# Fitting a minibinder to the sigma factor SigS

A surface that mixes acidic side chains, oily patches and exposed backbone makes competing demands. A binder has to shield the oily parts from water without leaving polar groups buried and unpaired. That was the problem posed by this site on SigS, a bacterial RNA polymerase sigma factor.

Target sequence: MVSSYSYDRARYGDREAREALVARLRPRMSKMAAHYARCTNENADDLLQEAWVGLLDALTNIDVSIGDPDQYLLKHARWRLLDAVKRWRRRRCELLEDEQVAALPSSMDWNDVQTDLSIRAFTGALKPTQQAVLKSLLRGMTWREAGDELGCSSANVAYHVKQIQRQYQEWSTAG

Starting binder, 79 residues: PSMEEKERAATEVIRRFRELAAISPEAGERYLEEAIEKLAKMNLTEPDRRFVKLARIYIKVGMPEQALQIVILLIYMRA

Folding the sequences together gives this model.
């Protein structure tokens, strides 16, 4: 199919090559943007614009000798699109202080919001030491590493994990 | 599974996710989907099933770190 020469021409700004590339990939880009618009409740045209910026930026660094150039470009378009969603949500949260539920993805229904709030309520009810242990483990620490950070033995960390687990089981059956 | 087995499983999931996500976000997300499917095939009870659903949603909306936290929580906390 598409020759490495056409990607090089598009990379260096050849208008005809860029228009051909855009036309060839537009259906997949539009599908990507529409998909994520449904998931994130962001404007589809805004998402598509970010995806195109990501694709064209990736074109400047493309190596057509390795893998599938179209998949490489589409991958980076997706990355740019998702990064933009993260930036817009962070910015939106700063503007909507005290709107904790508003920071959650709009694609979540009421039951999913309640589940997320339940997890936060459970972890917040743990004793401070157990909250710290859980936080360290969720970051990927081993028990020894968590103990080193917290100034206690790995056996003491294991004790706390068992207590957290016991409380989780009680919490999950009570509800 | 023993608490030591849970530790090994949890740290492996985090390590593999970080390795794959460094290659590409899609690779990391695909790995998380596989981990979630393994958990979903277990005979889960509430609220674990709801947490599996929530983790899938977090992946779809581009929040894989939150999905990862749920997966690790389930590994440690399930009976």
């Amino acid at each position: 199919m598409v020759s490495s020469y056409s990607y090089d021409r598009a990379r260096y700004g050849d208008r005809e090559a860029r228009e051909a590339l855009v036309a060839r990939l537009r259906p997949r880009m539009s599908k990507m943007a529409a998909h994520y618009a449904r998931c994130t409740n962001e404007n589809a045209d805004d998402l598509l614009q970010e995806a195109w910026v990501g694709l064209l930026d990736a074109l400047t660094n493309i190596d057509v000798s390795i893998g599938d150039p179209d998949q490489y470009l589409l991958k980076h378009a997706r990355w740019r699109l998702l990064d933009a969603v993260k930036r817009w949500r962070r910015r939106r949260c700063e503007l909507l202080e005290d709107e904790q539920v508003a920071a959650l993805p709009s694609s979540m229904d009421w039951n999913d919001v309640q589940t997320d709030l339940s997890i936060r309520a459970f972890t917040g009810a743990l004793k401070p030491t157990q909250q710290a242990v859980l936080k360290s483990l969720l970051r990927g620490m081993t028990w020894r590493e968590a103990g080193d950070e917290l100034g206690c033995s790995s056996a003491n960390v294991a004790y706390h994990v068992k207590q957290i687990q016991r409380q989780y089981q009680e919490w999950s059956t009570a509800g | 599974p023993s608490m030591e087995e849970k530790e090994r499983a949890a740290t492996e999931v985090i390590r593999r996710f970080r390795e794959l996500a460094a290659i590409s976000p899609e690779a990391g997300e695909r790995y998380l989907e596989e981990a979630i499917e393994k958990l979903a095939k277990m005979n889960l009870t509430e609220p674990d099933r709801r947490f599996v659903k929530l983790a899938r949603i977090y992946i779809k909306v581009g929040m894989p770190e939150q999905a990862l936290q749920i997966v690790i929580l389930l590994i440690y906390m399930r009976a």

Every structure and outcome here came from computation, and no affinity was measured. Each variant was made from, and compared with, the best design so far, called the incumbent. The headings name substitutions in the binder.

## Isoleucine in place of Ser24, leucine in place of Pro25, asparagine in place of Tyr58

Predicted affinity decreased relative to the starting binder. Tyr58 had hydrogen-bonded to the target's Asp116, while the other two positions had no stable contact. Losing that bond may have mattered, but this variant could not be placed reliably on the target.

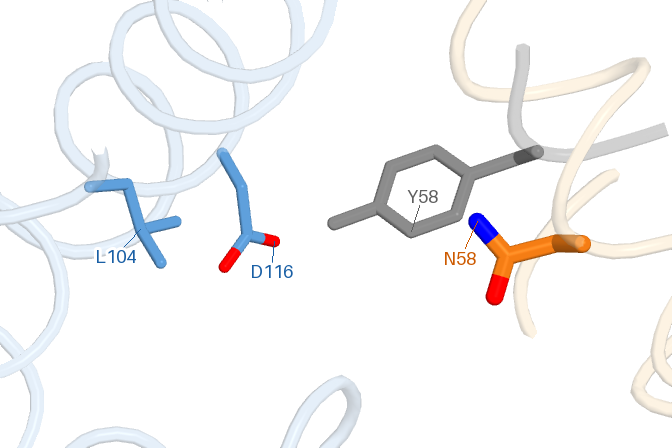
Asparagine in place of Tyr58 near target Leu104 and Asp116, with the old side chain gray, the new one orange and target residues blue. These views use one predicted model apiece and draw its polar contacts as dashes; the text goes by what most predictions agree on, which may be fewer bonds.

## Serine in place of Ile57

The predicted effect was strongly positive, making this variant the incumbent. Isoleucine, on the binder's third helix, had rested against the target's Asp112. Serine kept that contact and added a hydrogen bond, while binder Val61 reached target Met108. A smaller side chain probably fitted better beside the charged aspartate.

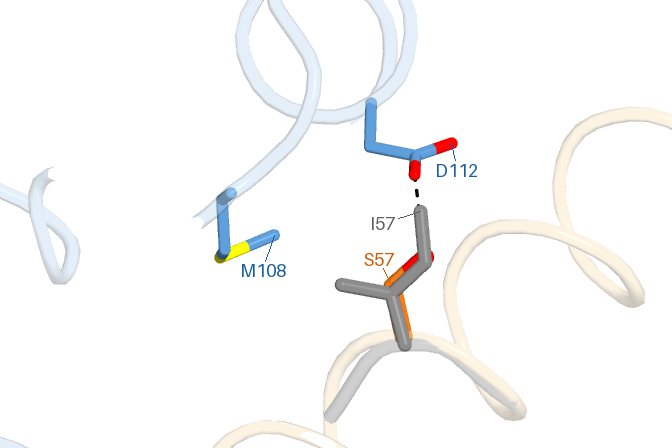
Serine in place of Ile57 near target Met108 and Asp112, with the old binder laid onto the new pose.

## Alanine in place of Leu54, leucine in place of Ser57

Predicted affinity fell sharply. Leu54 had covered the target's Asp112, Thr115 and Asp116, whereas alanine only grazed Thr115. Leucine at 57 returned bulk beside Asp112 without a hydrogen bond, and the binder shifted. Either substitution could have been responsible.

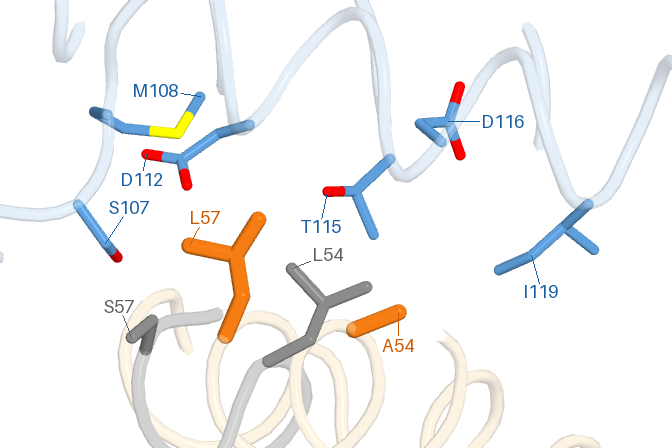
Alanine in place of Leu54 and leucine in place of Ser57, near target Asp112, Thr115 and Asp116.

## Glutamine in place of Ala22

The predicted effect was neutral, and the incumbent stayed. Neither side chain at this first-helix position made a lasting contact with the target.

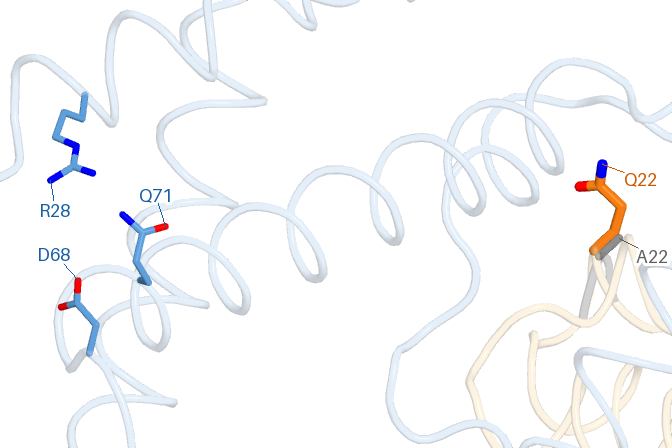
Glutamine in place of Ala22, with target Arg28, Asp68 and Gln71.

## Alanine in place of Ser57

Predicted affinity hardly changed, so serine was retained. Alanine still touched the target's Asp112 but could not hydrogen-bond to it. This suggested that serine's advantage over isoleucine came mainly from its small size.

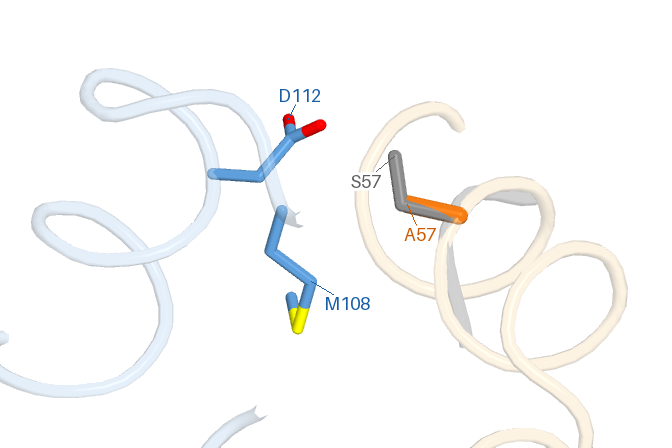
Alanine in place of Ser57, near target Met108 and Asp112.

## Valine in place of Met3, lysine in place of Asp48

This pair had a strongly negative predicted effect. On the first helix, the shorter valine reached target Trp143 but no longer Val161. On the third, lysine gave up aspartate's hydrogen bond to target Tyr168. The two losses could not be weighed separately.

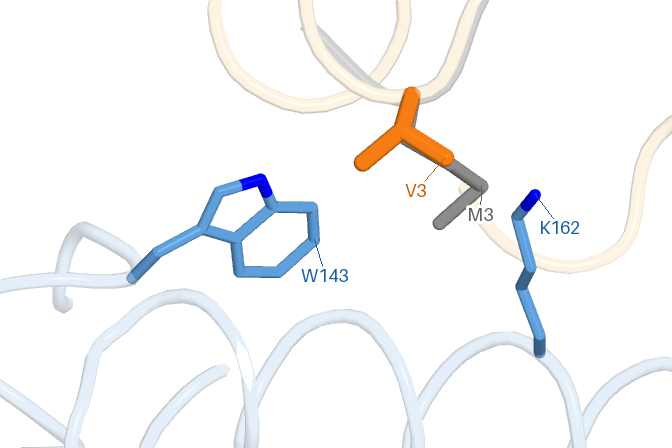
Valine in place of Met3 near target Trp143 and Lys162, with the old binder overlaid.

## Glutamate in place of Asp48, alanine in place of Phe51

Predicted affinity increased, and both substitutions were carried forward. Glutamate kept the hydrogen bond to target Tyr168 and also lay against that ring and Ser172. Alanine surrendered most of phenylalanine's packing with target Thr115, Ile119, Tyr168 and Trp171, yet binder Thr45 gained a hydrogen bond to the target's Ser172 backbone. Together, a longer acid and a smaller neighbor may have let this region settle.

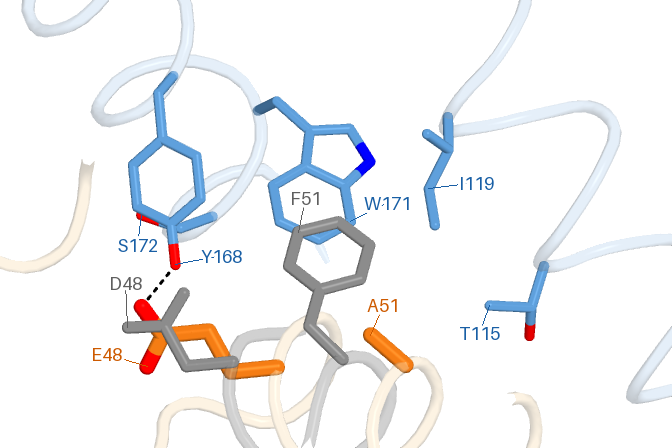
Glutamate in place of Asp48 and alanine in place of Phe51, near target Tyr168, Trp171 and Ser172.

## Tryptophan in place of Ile72, phenylalanine in place of Leu73

The predicted effect was negative. On the fourth helix, tryptophan spread from target Leu138 to Leu134 and Leu137, while phenylalanine exchanged target Leu134 for Tyr168 and Trp171. Binder Leu74 lost its contact with Tyr168. The rings touched more of the target, so contacts alone did not explain the decline.

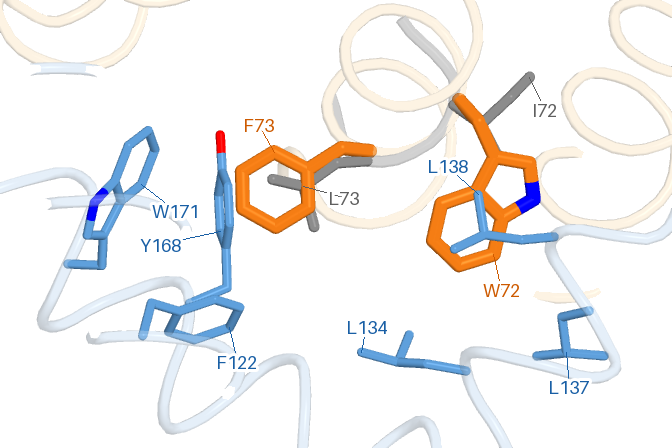
Tryptophan in place of Ile72 and phenylalanine in place of Leu73, near target Phe122, Leu134 and Leu138, with the old binder overlaid.

## Histidine in place of Lys53

Predicted affinity held steady, and lysine stayed. Its salt bridges to the target's Asp109 and Asp112 gave way to a histidine hydrogen bond with Asp112, apparently an adequate replacement.

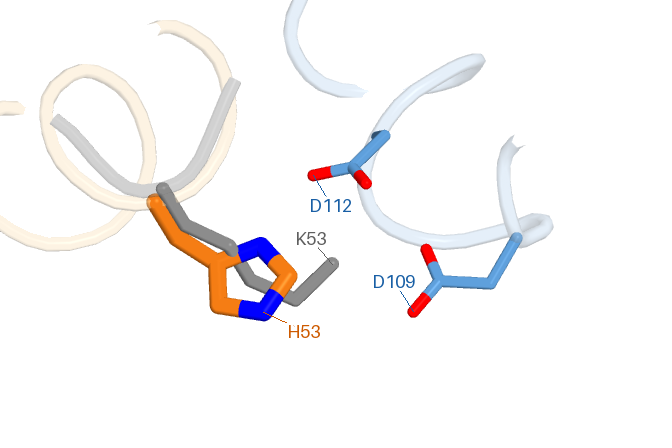
Histidine in place of Lys53, near target Asp109 and Asp112.

## Tyrosine in place of Leu73

A large decrease in predicted affinity followed. Leucine had nestled against target Phe122 and Leu134; tyrosine kept Phe122 but traded Leu134 for Ile119 and Tyr168. The binder moved, and its Thr45 lost the bond to target Ser172. The larger ring probably could not fit without disturbing other contacts.

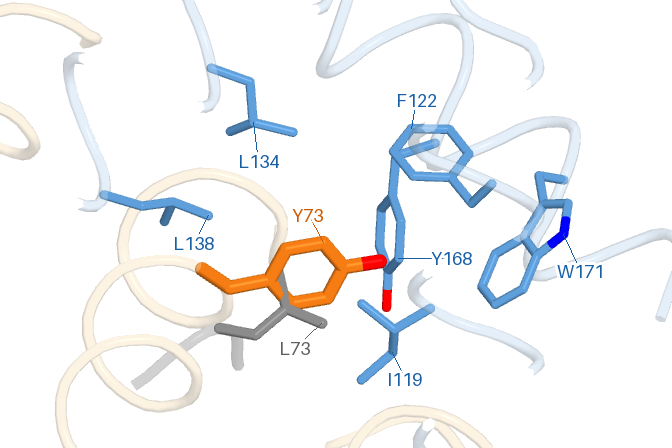
Tyrosine in place of Leu73, near target Ile119, Phe122, Leu134 and Tyr168.

## Lysine in place of Pro47

The predicted effect was negligible, leaving the incumbent unchanged. Like proline, lysine touched target Trp171 and Ser172. It lost target Gly175 but hydrogen-bonded to the Trp171 backbone, seemingly an even trade.

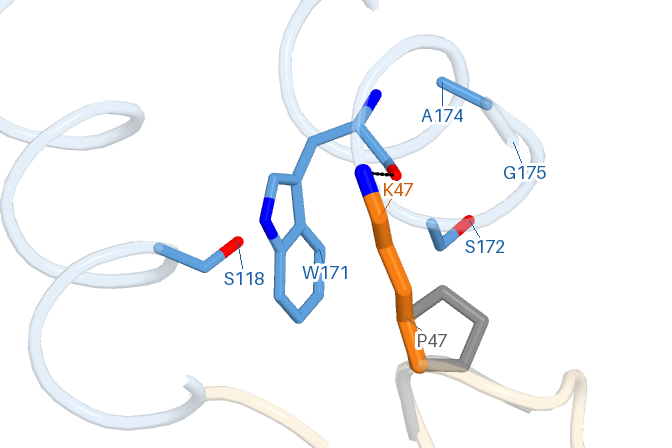
Lysine in place of Pro47, near target Trp171, Ser172 and Gly175.

## Phenylalanine in place of Leu54, aspartate in place of Glu65

Predicted affinity dropped steeply. Phenylalanine kept leucine's partners and added target Arg78 and Ile119, but the binder shifted and its Lys53 lost the salt bridge to target Asp112. Position 65, previously without a steady contact, now set a negative charge near target Asp68. Crowding and repulsion were both plausible causes.

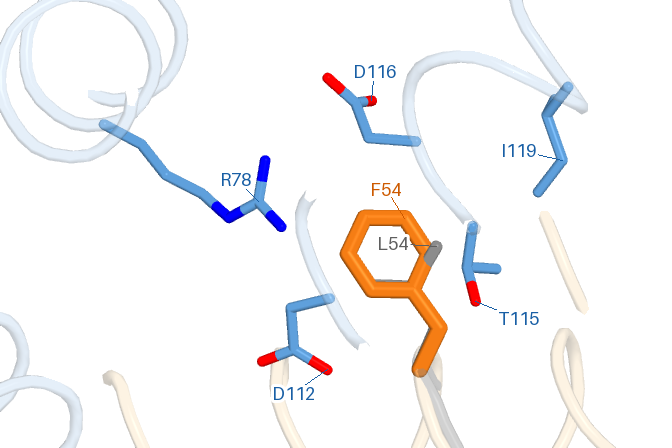
Phenylalanine in place of Leu54 near target Arg78, Asp112 and Ile119, with the old binder overlaid.

## Arginine in place of Glu48

The predicted effect was strongly negative. Arginine still leaned on target Tyr168 but made no hydrogen bond to it. The pose changed, and binder Thr45 lost its bond to target Ser172. Along with the earlier lysine variant, this suggested that the tyrosine's hydroxyl favored an acidic acceptor.

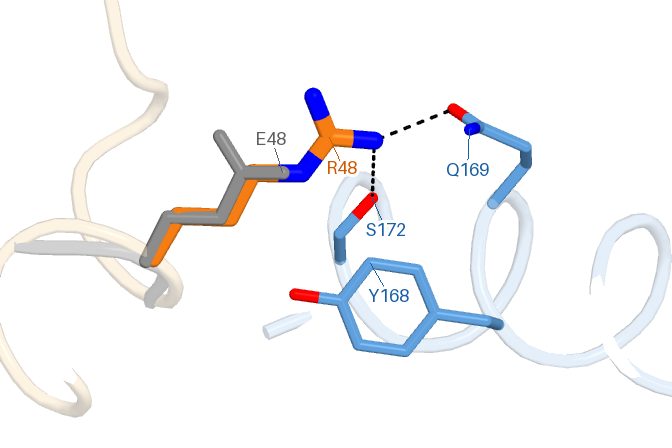
Arginine in place of Glu48 near target Tyr168 and Ser172, with the old binder overlaid.

## Serine in place of Thr45, arginine in place of Leu54

Here predicted affinity decreased greatly. Serine preserved the binder loop's hydrogen bond to target Ser172 but lost threonine's packing. Arginine formed salt bridges with target Asp112 and Asp116, yet the binder shifted and its Lys53 lost its own bridges. The new charge pairs may have come at the expense of the overall fit.

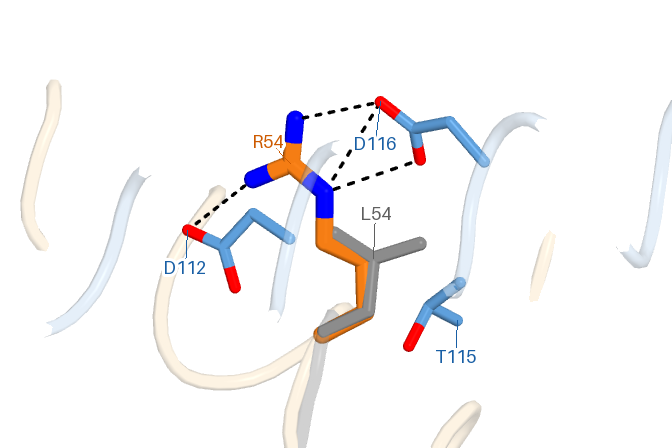
Arginine in place of Leu54 near target Asp112, Thr115 and Asp116, with the old binder overlaid.

## Tyrosine in place of Met3, threonine in place of Lys6, arginine in place of Glu7

These first-helix substitutions lowered predicted affinity. Tyrosine added a hydrogen bond to target Gln165, while threonine lost lysine's faint contact there. Arginine gave up glutamate's contact with target Thr142 and its hydrogen bond to the Trp143 backbone, perhaps the costliest change.

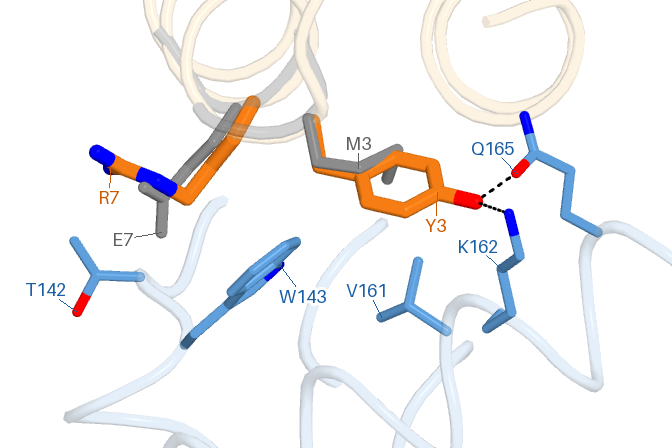
Tyrosine in place of Met3 and arginine in place of Glu7, near target Thr142, Trp143 and Gln165.

## Alanine in place of Ile14, lysine in place of Pro47, phenylalanine in place of Met77

The predicted effect was positive, and all three entered the incumbent. On the fourth helix, phenylalanine kept methionine's packing with target Ile164, Gln165 and Tyr168 and added Leu134 and Val161. Alanine loosened the contact with target Gly140, and lysine again bonded to the target's Trp171 backbone. Since lysine alone had been neutral, fuller hydrophobic packing was a plausible explanation, though phenylalanine was never tested separately.

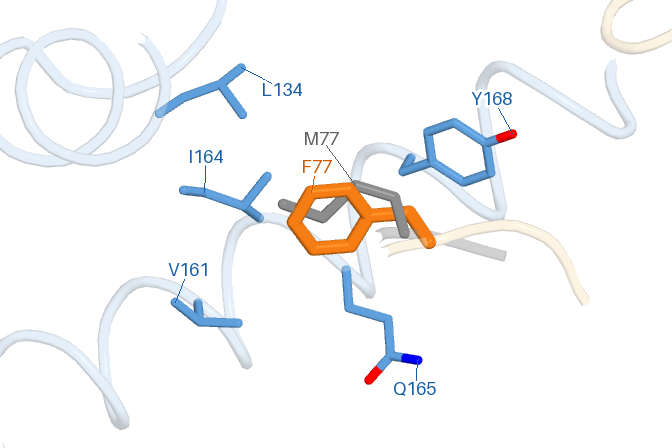
Phenylalanine in place of Met77, near target Leu134, Val161, Ile164 and Tyr168.

## Tyrosine in place of Ile72, lysine in place of Arg78

Predicted affinity went down. Tyrosine extended beyond target Leu138 to Arg139 and Gly140, while binder Tyr76 lost its packing and hydrogen bond with target Trp143. Lysine, like arginine, merely brushed target Tyr168, so bulk at 72 seemed the likelier cause.

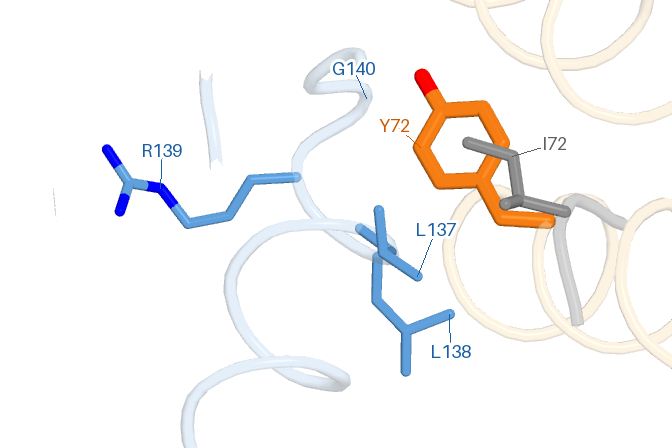
Tyrosine in place of Ile72, near target Leu138, Arg139 and Gly140.

## Tryptophan in place of Thr11, asparagine in place of Gln69

The pair's predicted effect was negative. Threonine had sat against target Thr142, which tryptophan only skimmed. Asparagine kept glutamine's contact with target Leu138, but binder Leu73 moved from that residue to target Phe122. Either substitution may have loosened the fit.

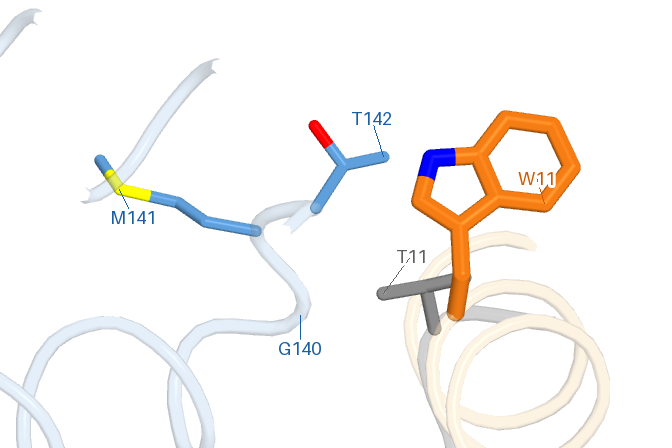
Tryptophan in place of Thr11, near target Gly140, Met141 and Thr142.

## What the predictions favored

The best design overall carried Ala14, Lys47, Glu48, Ala51, Ser57 and Phe77, and its predicted affinity was far above the starting binder's.

Final sequence: PSMEEKERAATEVARRFRELAAISPEAGERYLEEAIEKLAKMNLTEKERRAVKLARSYIKVGMPEQALQIVILLIYFRA

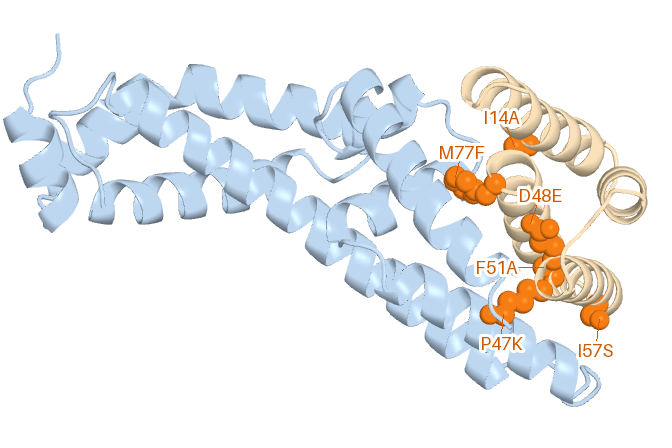
The final complex, with the target pale blue, the binder pale orange and side chains that differ from the start as orange spheres.

Facing the target's acidic stretch from Asp109 to Asp116, the predictions favored a small residue at binder position 57, leucine at 54, and lysine or histidine at 53, with Tyr58 retained as a hydrogen-bond donor. Opposite target Tyr168 and Ser172, they favored an acid at 48, best as glutamate paired with alanine at 51.

The target's hydrophobic patch suited aliphatic residues at binder positions 72 and 73 alongside aromatic rings at 76 and 77. Binder Met3 and Glu7 held the region around target Trp143. The features to avoid, by these predictions, were bulk at 57, positive charge at 48, aromatic rings at 72 or 73, and replacement of Leu54, although the evidence at 54 and 72 came only from combined substitutions.